# Nanobody substitutions against a bacterial four-helix bundle protein

The target, a bacterial four-helix bundle protein: MNDEGPSKRQADYAASFRDLRVYQASLELSLAIFEVSKSFPKEERFSLIDQIRRSSRAVAANLTEAWAKRRYPAAFIAKLSDSLGEAFETQSWLDQARQTGYLDDSTHQTLDSKCVHIGSMLRAMENKADSFCGPRS

The starting binder, a 117-residue nanobody: EVQLVESGGGLVQPGRSLTLSCAASGSLSSSDFMGWYRQAPGKQRELVAAIIRTVLLYADSVKGRFTISRDNAKNSIYLQMNSLRPEDTALYYCARTILGRGAKEYWGQGTQVTVSS

This is the structural model for those sequences.
């Protein structure tokens, strides 16, 4: 059941992992990767395409796990670190896609910059772990 | 050979709007990535907005203010820029790419947007 009326996002706090800006950015990244990889050669279907789609989607997945564990700062930070690792892995696959000639430099830079931005937001969350994990039950 | 020609740039005051247009000399139907980039003096060229097949992507600094759109009948893409700020001042380029084996990119010559009092 979907109850998403025309309501605005509460600007004052995150009520769900879906309200996190880094989560929204991670979905944008994985969707962009999904669309871009449709143009990669079919011989990459079970290799580069599979891998880059998996890693880019894992950014969001690990972030939702972090959200679930926010009562425990160490667990929260550990899952954010896992999410950051998937963002780095996505950058590595982007480098390889460029190296093999599947991406032009500008598309590579665009997607790589998205990964860097997500990484910055993940590190900011790690630095503010007590803000996410403290008195909240 | 596909050529891209930007238009619509100019000098405007902060808070005003501009619409940039990019006309292609040939069909855009084979483009995997189409978009607008900008380069301010002393800075690297950065993405502003893109259409990747059916997916729209915006730089965080322009979300909610800029809108990219495409008109296949006119072989054109547009950038509607609202609530312009001085930091939006840059040379704006239209680009298209064909991805996959032997990826290629095509660029226009750019149109200047200057936002100042």
């Amino acid at each position: 059941m979907n109850d998403e009326g025309p309501s605005k996002r509460q600007a004052d706090y995150a009520a769900s992992f879906r309200d996190l800006r880094v989560y929204q950015a991670s979905l944008e990244l994985s969707l962009a990767i999904f669309e871009v990889s449709k143009s990669f050669p079919k011989e990459e279907r079970f290799s580069l395409i599979d891998q880059i789609r998996r890693s880019s989607r894992a950014v969001a997945a690990n972030l939702t796990e972090a959200w679930a564990k926010r009562r425990y700062p160490a667990a929260f930070i550990a899952k954010l670190s896992d999410s950051l690792g998937e963002a780095f892995e996505t950058q590595s696959w982007l480098d390889q896609a460029r190296q093999t000639g599947y991406l032009d430099d500008s598309t590579h830079q665009t997607l790589d910059s998205k990964c860097v931005h997500i990484g910055s937001m993940l590190r900011a969350m790690e630095n503010k772990a007590d803000s996410f994990c403290g008195p909240r039950s | 050979e596909v050529q891209l020609v930007e238009s619509g740039g100019g000098l405007v005051q902060p808070g005003r709007s501009l619409t940039l247009s990019c006309a292609a000399s040939g069909s855009l139907s084979s483009s995997d990535f189409m978009g607008w980039y900008r380069q301010a003096p002393g800075k690297q060229r950065e993405l502003v907005a893109a259409i990747i097949r059916t997916v729209l992507l915006y730089a965080d600094s322009v979300k909610g203010r800029f809108t990219i759109s495409r008109d296949n009948a006119k072989n054109s893409i547009y950038l509607q820029m609202n609530s312009l700020r001085p930091e939006d001042t840059a040379l704006y380029y239209c680009a298209r790419t064909i991805l996959g084996r032997g990826a290629k990119e095509y660029w226009g010559q750019g149109t200047q947007v200057t936002v100042s009092s």

The site combined two helical stretches of the target, Glu28 to Glu43 and Asp105 to His117, with loop residues at Pro41 and from Gly101 to Asp104. The nanobody reached it with all three CDR loops and part of its framework. Numbering is sequential along each chain and follows no antibody scheme.

Every structure and outcome here was computed, and none was measured. Each round was compared with the parent, meaning the best design up to that point.

## Round 1: G100T

G100T ranked far lower than the parent. In CDR3, Gly100 had formed a backbone-to-backbone hydrogen bond with target Tyr102. Threonine made no lasting contact, and the nanobody docked differently. A β-branched residue may not tolerate the backbone shape that glycine adopted.

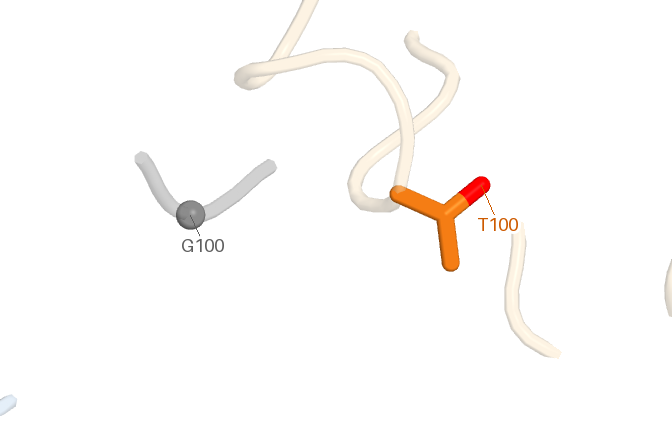
G100T, with the parent overlaid on the new pose, the old side chain gray and the new one orange; target residues, blue in close-ups, are too distant to appear. The close-ups each come from a single predicted structure, whose polar contacts are dashed; some don't hold up in repeat predictions, and the text doesn't count them.

## Round 2: R53Y+L57Q

This CDR2 pair ranked far lower. Binder Arg53 had hydrogen-bonded to target Ser39 and the Glu35 backbone while lying against Glu35 and Lys38. Binder Leu57 had only grazed target Glu28, Thr110 and Lys114. The variant could not be placed reliably, so there were no new contacts to interpret and neither substitution could be singled out.

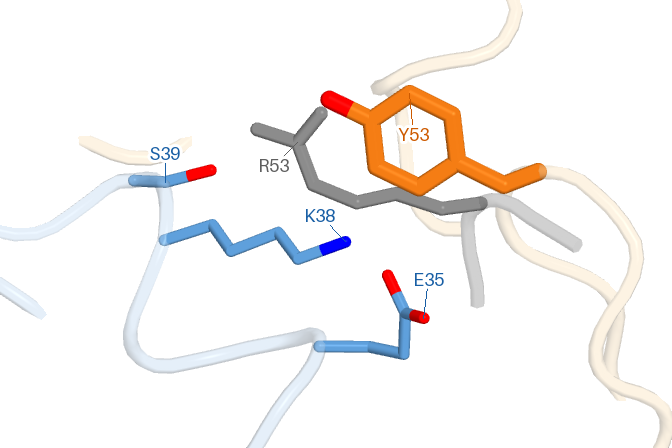
R53Y overlaid on the parent's pose, with target Glu35, Lys38 and Ser39.

## Round 3: L57E

With L57E, the design ranked far lower. The glutamate turned leucine's glancing contacts into a salt bridge with target Lys114, but also sat near the negative Glu28. Binder Phe33 and Tyr37 both lost hold of target Thr110. Repulsion and those losses probably outweighed the new ion pair.

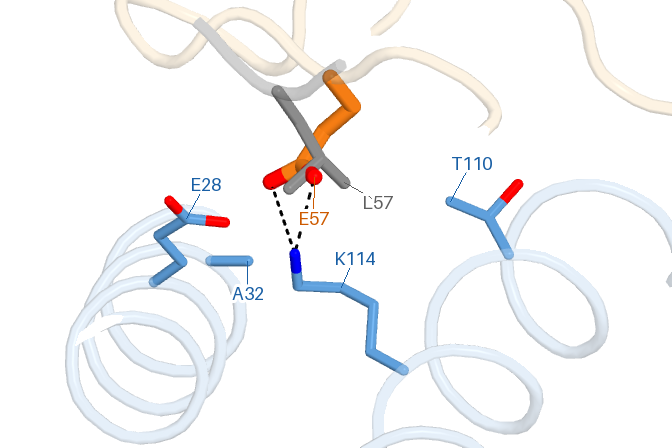
L57E with target Glu28, Ala32, Thr110 and Lys114.

## Round 4: G100S

Serine at binder position 100 ranked lower. The backbone bond to target Tyr102 disappeared, serine found no stable partner, and the pose changed. The penalty was milder than with threonine, but even a small side chain seemed to disturb this loop.

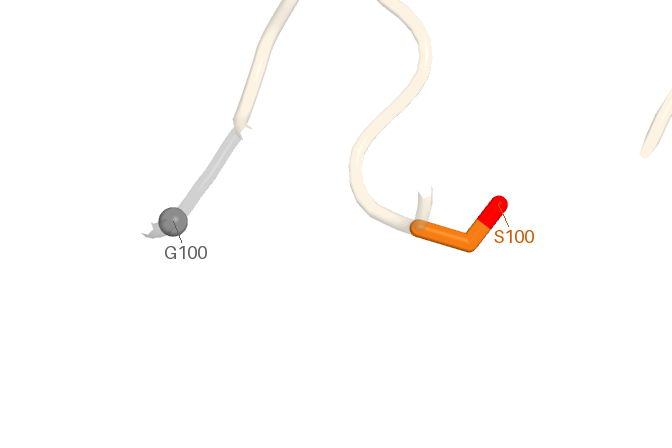
G100S, with the parent overlaid on the new pose and no target residue near enough to draw.

## Round 5: T97S

T97S ranked higher and was carried forward. At the start of CDR3, Thr97 had simply rested against target Asp104, whereas Ser97 hydrogen-bonded to both Asp104 and Thr107. Dropping the methyl group plausibly let the hydroxyl turn toward these polar partners.

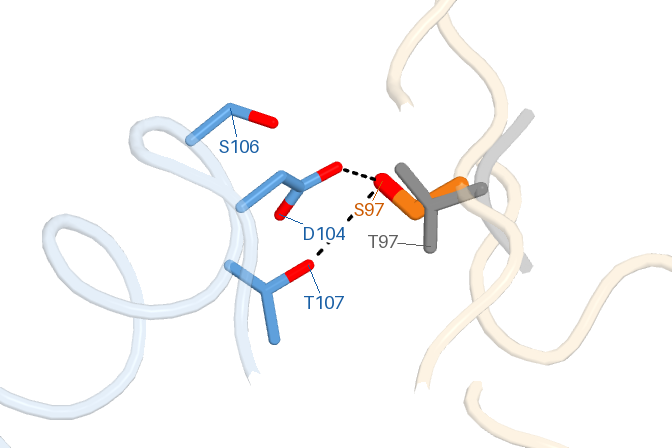
T97S with target Asp104, Ser106 and Thr107.

## Round 6: G100L

The G100L variant ranked far lower than its Ser97 parent. Leucine gained no persistent contact in exchange for the backbone bond to target Tyr102, and the nanobody shifted pose. A hydrophobic side chain generally pays off only when it has somewhere to bury itself.

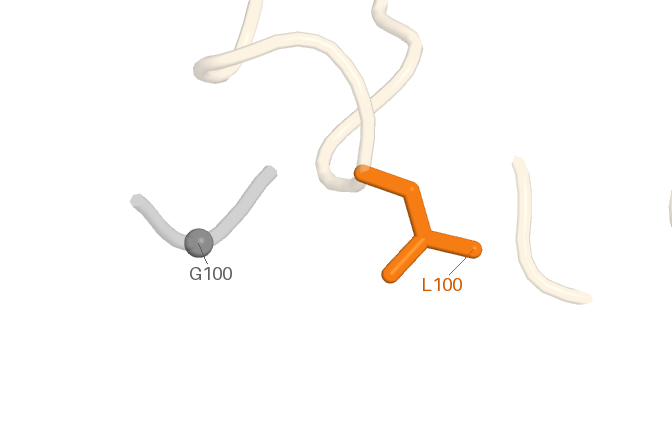
G100L, with the parent superimposed on the new pose and no target residue in range.

## Round 7: R101G

Replacing Arg101 in CDR3 with glycine ranked lower. Arginine had leaned on target Pro41 and formed a salt bridge with Glu43, while glycine merely brushed target Pro41, Gly101 and Tyr102. The likely cost was losing both the long chain for packing and the positive tip for ion pairing.

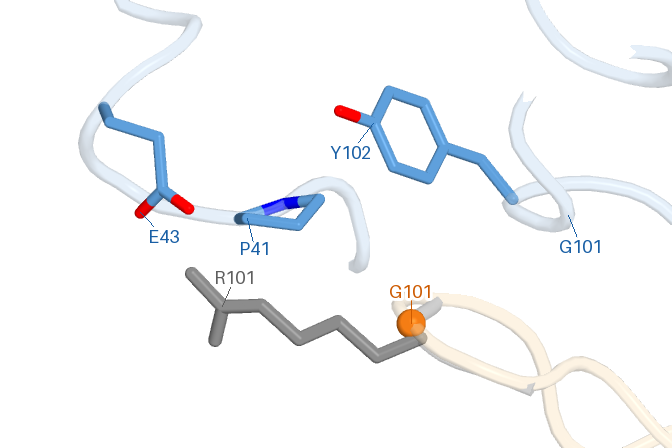
R101G with target Pro41, Glu43, Gly101 and Tyr102.

## Round 8: D32Y+R53D

Together, D32Y and R53D ranked lower. In CDR1, Tyr32 kept only faint contact with target Ser39, where Asp32 had made a hydrogen bond. Binder Asp53 still touched target Glu35, but lacked arginine's hydrogen bonds and put two negative charges together. Repulsion was a reasonable suspect, although the two effects were not separated.

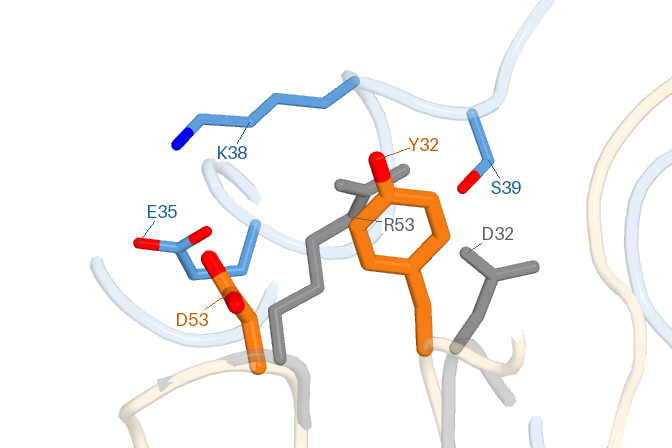
R53D and D32Y with target Glu35, Lys38 and Ser39.

## Round 9: R53N

R53N ranked higher and joined T97S in the parent. Asparagine gave up arginine's contacts with target Lys38 and Ser39, but sat against Glu35 and hydrogen-bonded to it. A neutral amide can donate to a carboxylate without the repulsion that aspartate brings.

Elsewhere, binder Phe33 gained packing with target Val36, and binder Leu57 with target Ala32, while binder Asp32 lost its bond to target Ser39. The shorter side chain may have let the nanobody settle more snugly against the helix.

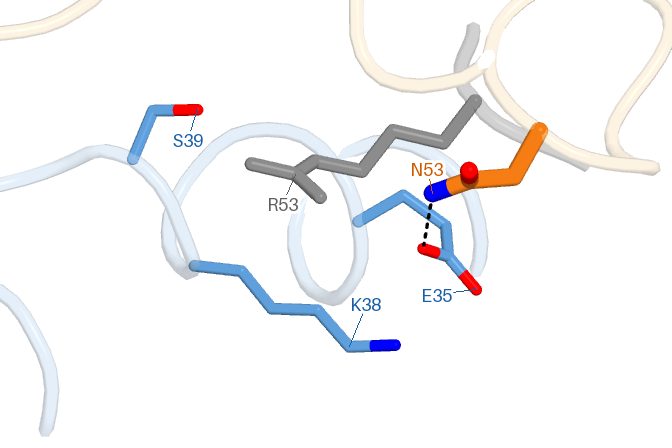
R53N with target Glu35, Lys38 and Ser39.

## Round 10: E105S

E105S ranked about level and was not kept. Glu105 in CDR3 had hydrogen-bonded to the side chain and backbone of target Ser106, while sitting near the acidic Asp104 and Asp105. Serine instead touched and hydrogen-bonded to target Asp104. Relief from repulsion may have offset the lost bonds.

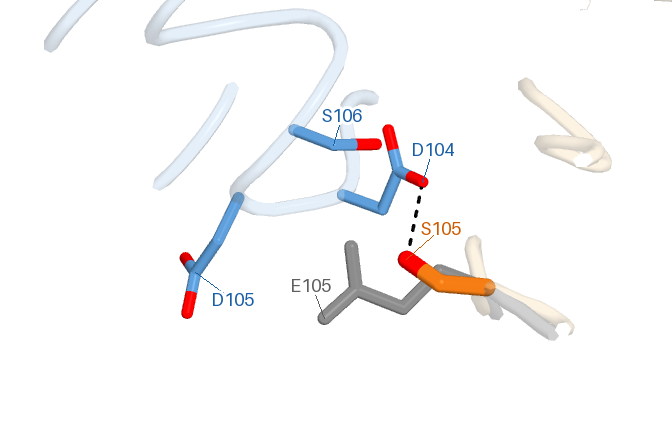
E105S with target Asp104, Asp105 and Ser106.

## Round 11: E105T

Threonine at the same position left the ranking essentially unchanged, so binder Glu105 stayed. Like serine, it exchanged the bonds to target Ser106 for one to Asp104 and removed a negative charge, apparently another even trade.

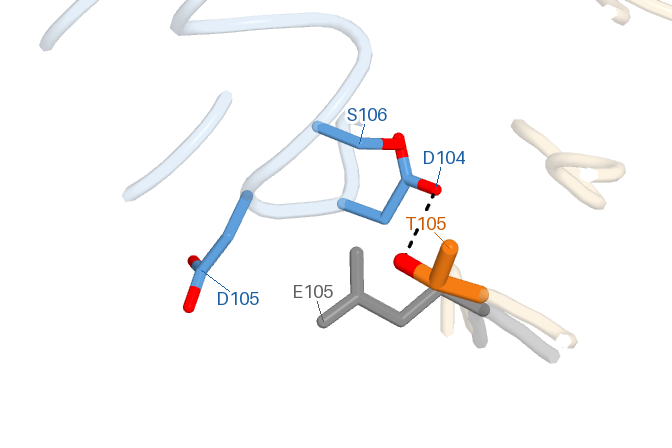
E105T with target Asp104, Asp105 and Ser106.

## Round 12: G100N

The G100N design ranked lower. Asparagine lost the backbone bond to target Tyr102 and only skimmed Ser39. Binder Leu99 also came away from target Leu103 and Thr107, and binder Arg101 from target Pro41, suggesting that the disturbance spread along CDR3.

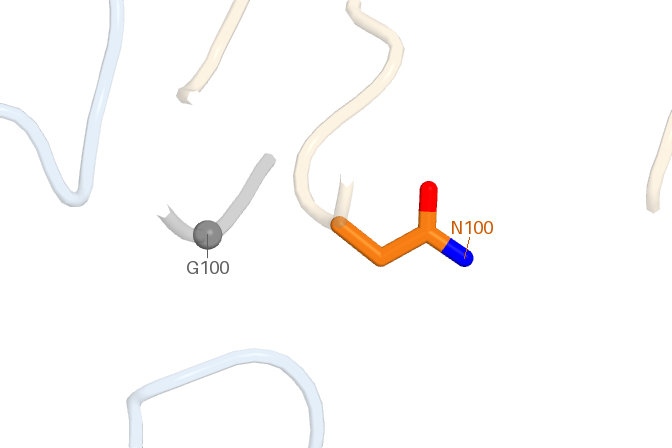
G100N, with the parent overlaid on the variant's pose and no target residue close enough to show.

## Round 13: F33Y+G100R

This combination ranked far lower. In CDR1, Phe33 had contacted target Val36, Thr107 and Thr110; tyrosine swapped Val36 for Ser106 and added a hydrogen bond to Thr110. Binder Arg100 lost the bond to target Tyr102 and scarcely reached Ser39 and Gly101.

Binder Ile52, Asp60 and Leu99 also lost interactions with target Glu35, His117 and Leu103, respectively. Earlier rounds made the glycine replacement the likelier cause, but F33Y could not be judged separately.

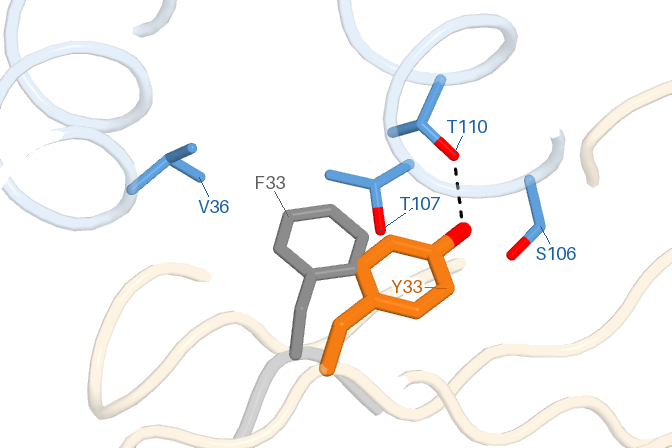
F33Y with target Val36, Ser106, Thr107 and Thr110.

## Round 14: S30D+M34L

S30D+M34L ranked higher, and both substitutions entered the parent. Neither CDR1 position had a steady target contact before or after, so the contacts did not explain the gain. An effect on loop shape or internal packing was possible, from either substitution or both.

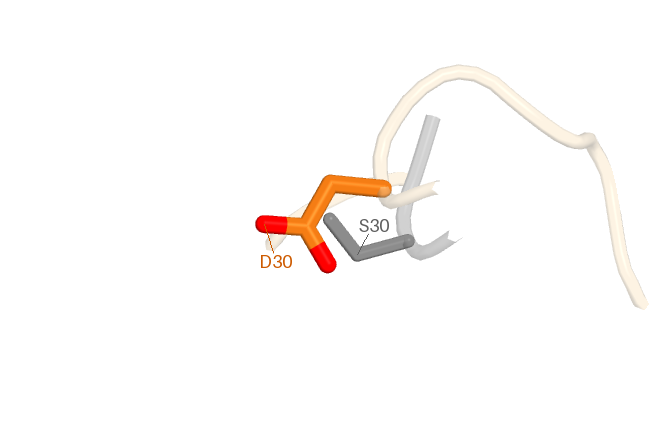
S30D, with no target residue near enough to draw.

## Round 15: V55M+S97D

The variant carrying V55M and S97D ranked far lower. In CDR2, Val55 had nestled against target Leu31, Ala32 and Glu35. In a changed pose, methionine met target Glu28, Ala32, Thr110 and Lys114. Binder Asp97 lost serine's bonds to target Asp104 and Thr107 and ended up near the like-charged Glu35. Either extra bulk or an acid facing target Asp104 could have displaced the nanobody.

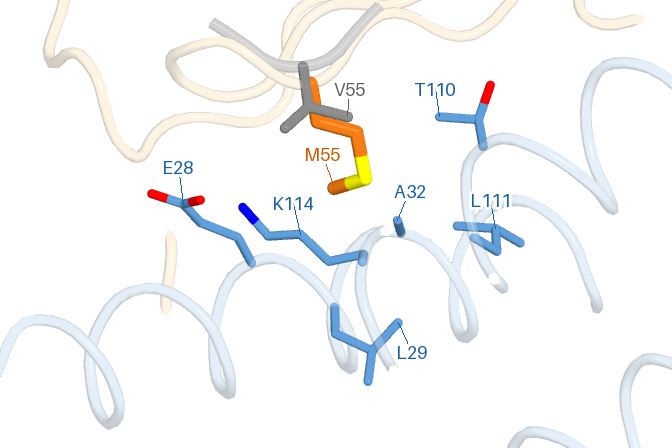
V55M, with the parent overlaid on the new pose, beside target Glu28, Leu29, Ala32, Thr110, Leu111 and Lys114.

## Round 16: S31F

S31F ranked lower. Ser31 in CDR1 had made marginal contact with target Ser39, and phenylalanine found no steady partner. Binder Asp32 regained its bond to target Ser39, but binder Phe33, Val55 and Leu57 lost packing with target Val36, Ala32 and Glu28, respectively. The ring seemed to act indirectly, loosening the fit along the helix.

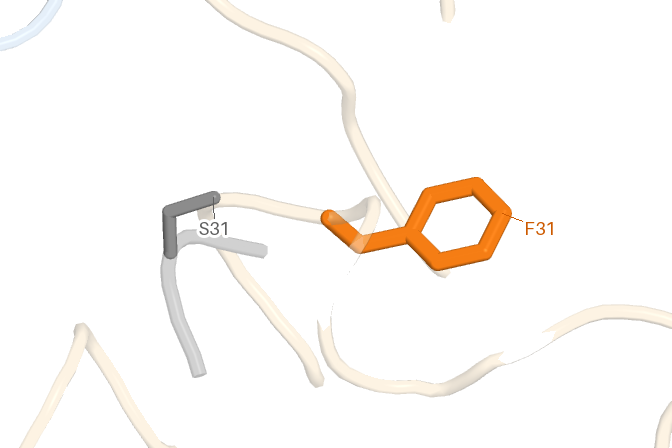
S31F, with the parent superimposed on the variant's pose and no target residue in range.

## Round 17: E105S

On the parent that now included S30D+M34L, E105S ranked about the same and was left out. Serine kept contact with target Asp104, this time without a hydrogen bond. Losing glutamate's bonds to target Ser106 again seemed to balance the removal of its charge.

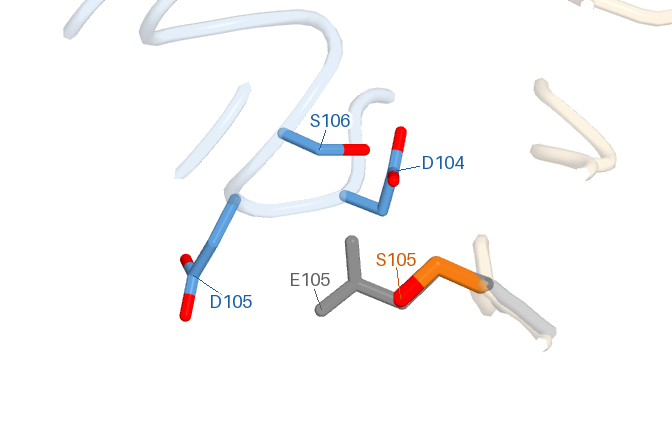
E105S beside target Asp104, Asp105 and Ser106.

## Round 18: G100M+A103F

These two CDR3 substitutions ranked far lower. Binder Phe103 touched target Tyr102, Leu103 and Asp104 as alanine had, but lost the backbone bond to target Gly101. Binder Met100 lost the bond to target Tyr102 and made no lasting contact. Packing also lapsed between binder Val55, Leu99 and Arg101 and target Glu35, Leu103 and Pro41, respectively. The pattern resembled G100N, leaving the contribution of A103F uncertain.

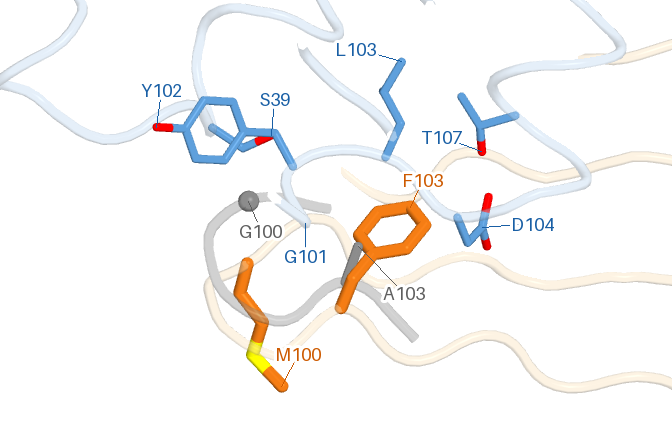
A103F and G100M with target Ser39, Gly101, Tyr102, Leu103, Asp104 and Thr107.

## The best design and what the target favors

The best design carried S30D+M34L+R53N+T97S. It ranked far higher than the start, and its interface was predicted with confidence.

Its sequence: EVQLVESGGGLVQPGRSLTLSCAASGSLSDSDFLGWYRQAPGKQRELVAAIINTVLLYADSVKGRFTISRDNAKNSIYLQMNSLRPEDTALYYCARSILGRGAKEYWGQGTQVTVSS

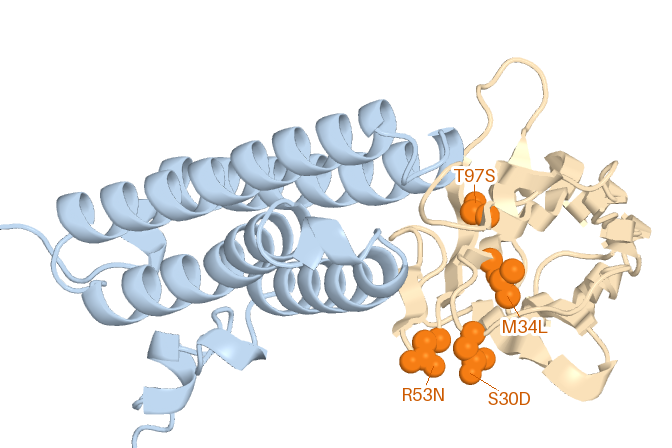
The whole complex, with the target pale blue, the binder pale orange and the side chains that differ from the start as orange spheres.

The predictions favor a CDR3 that pairs its backbone with the target loop: binder Gly100 with target Tyr102, and binder Gly102 and Ala103 with target Gly101. Glycine at binder position 100 was the clearest preference, since every variant that replaced it ranked lower. Nearby, they favor a small hydroxyl side chain at binder position 97 for target Asp104 and Thr107, and arginine at 101 for target Pro41 and Glu43.

Opposite target Glu35, they favor a compact, neutral hydrogen-bond donor, asparagine, at binder position 53. Binder Phe33, Ile52, Val55, Leu57 and Leu99 supplied the modelled hydrophobic packing. Framework residues Tyr37, Leu47, Asp60, Lys63 and Trp107 extended the interface but were never varied. Binder position 105 accepted glutamate, serine or threonine about equally, and the binder's Asp30 and Leu34 were favored as a pair without steady contact.

On the binder, the predictions argue against any side chain at 100, removal of the side chain at 101, glutamate at 57 and a bulky ring at 31. Acids at 53 and 97 also look unpromising beside the target's carboxylates, although that evidence came only from paired substitutions.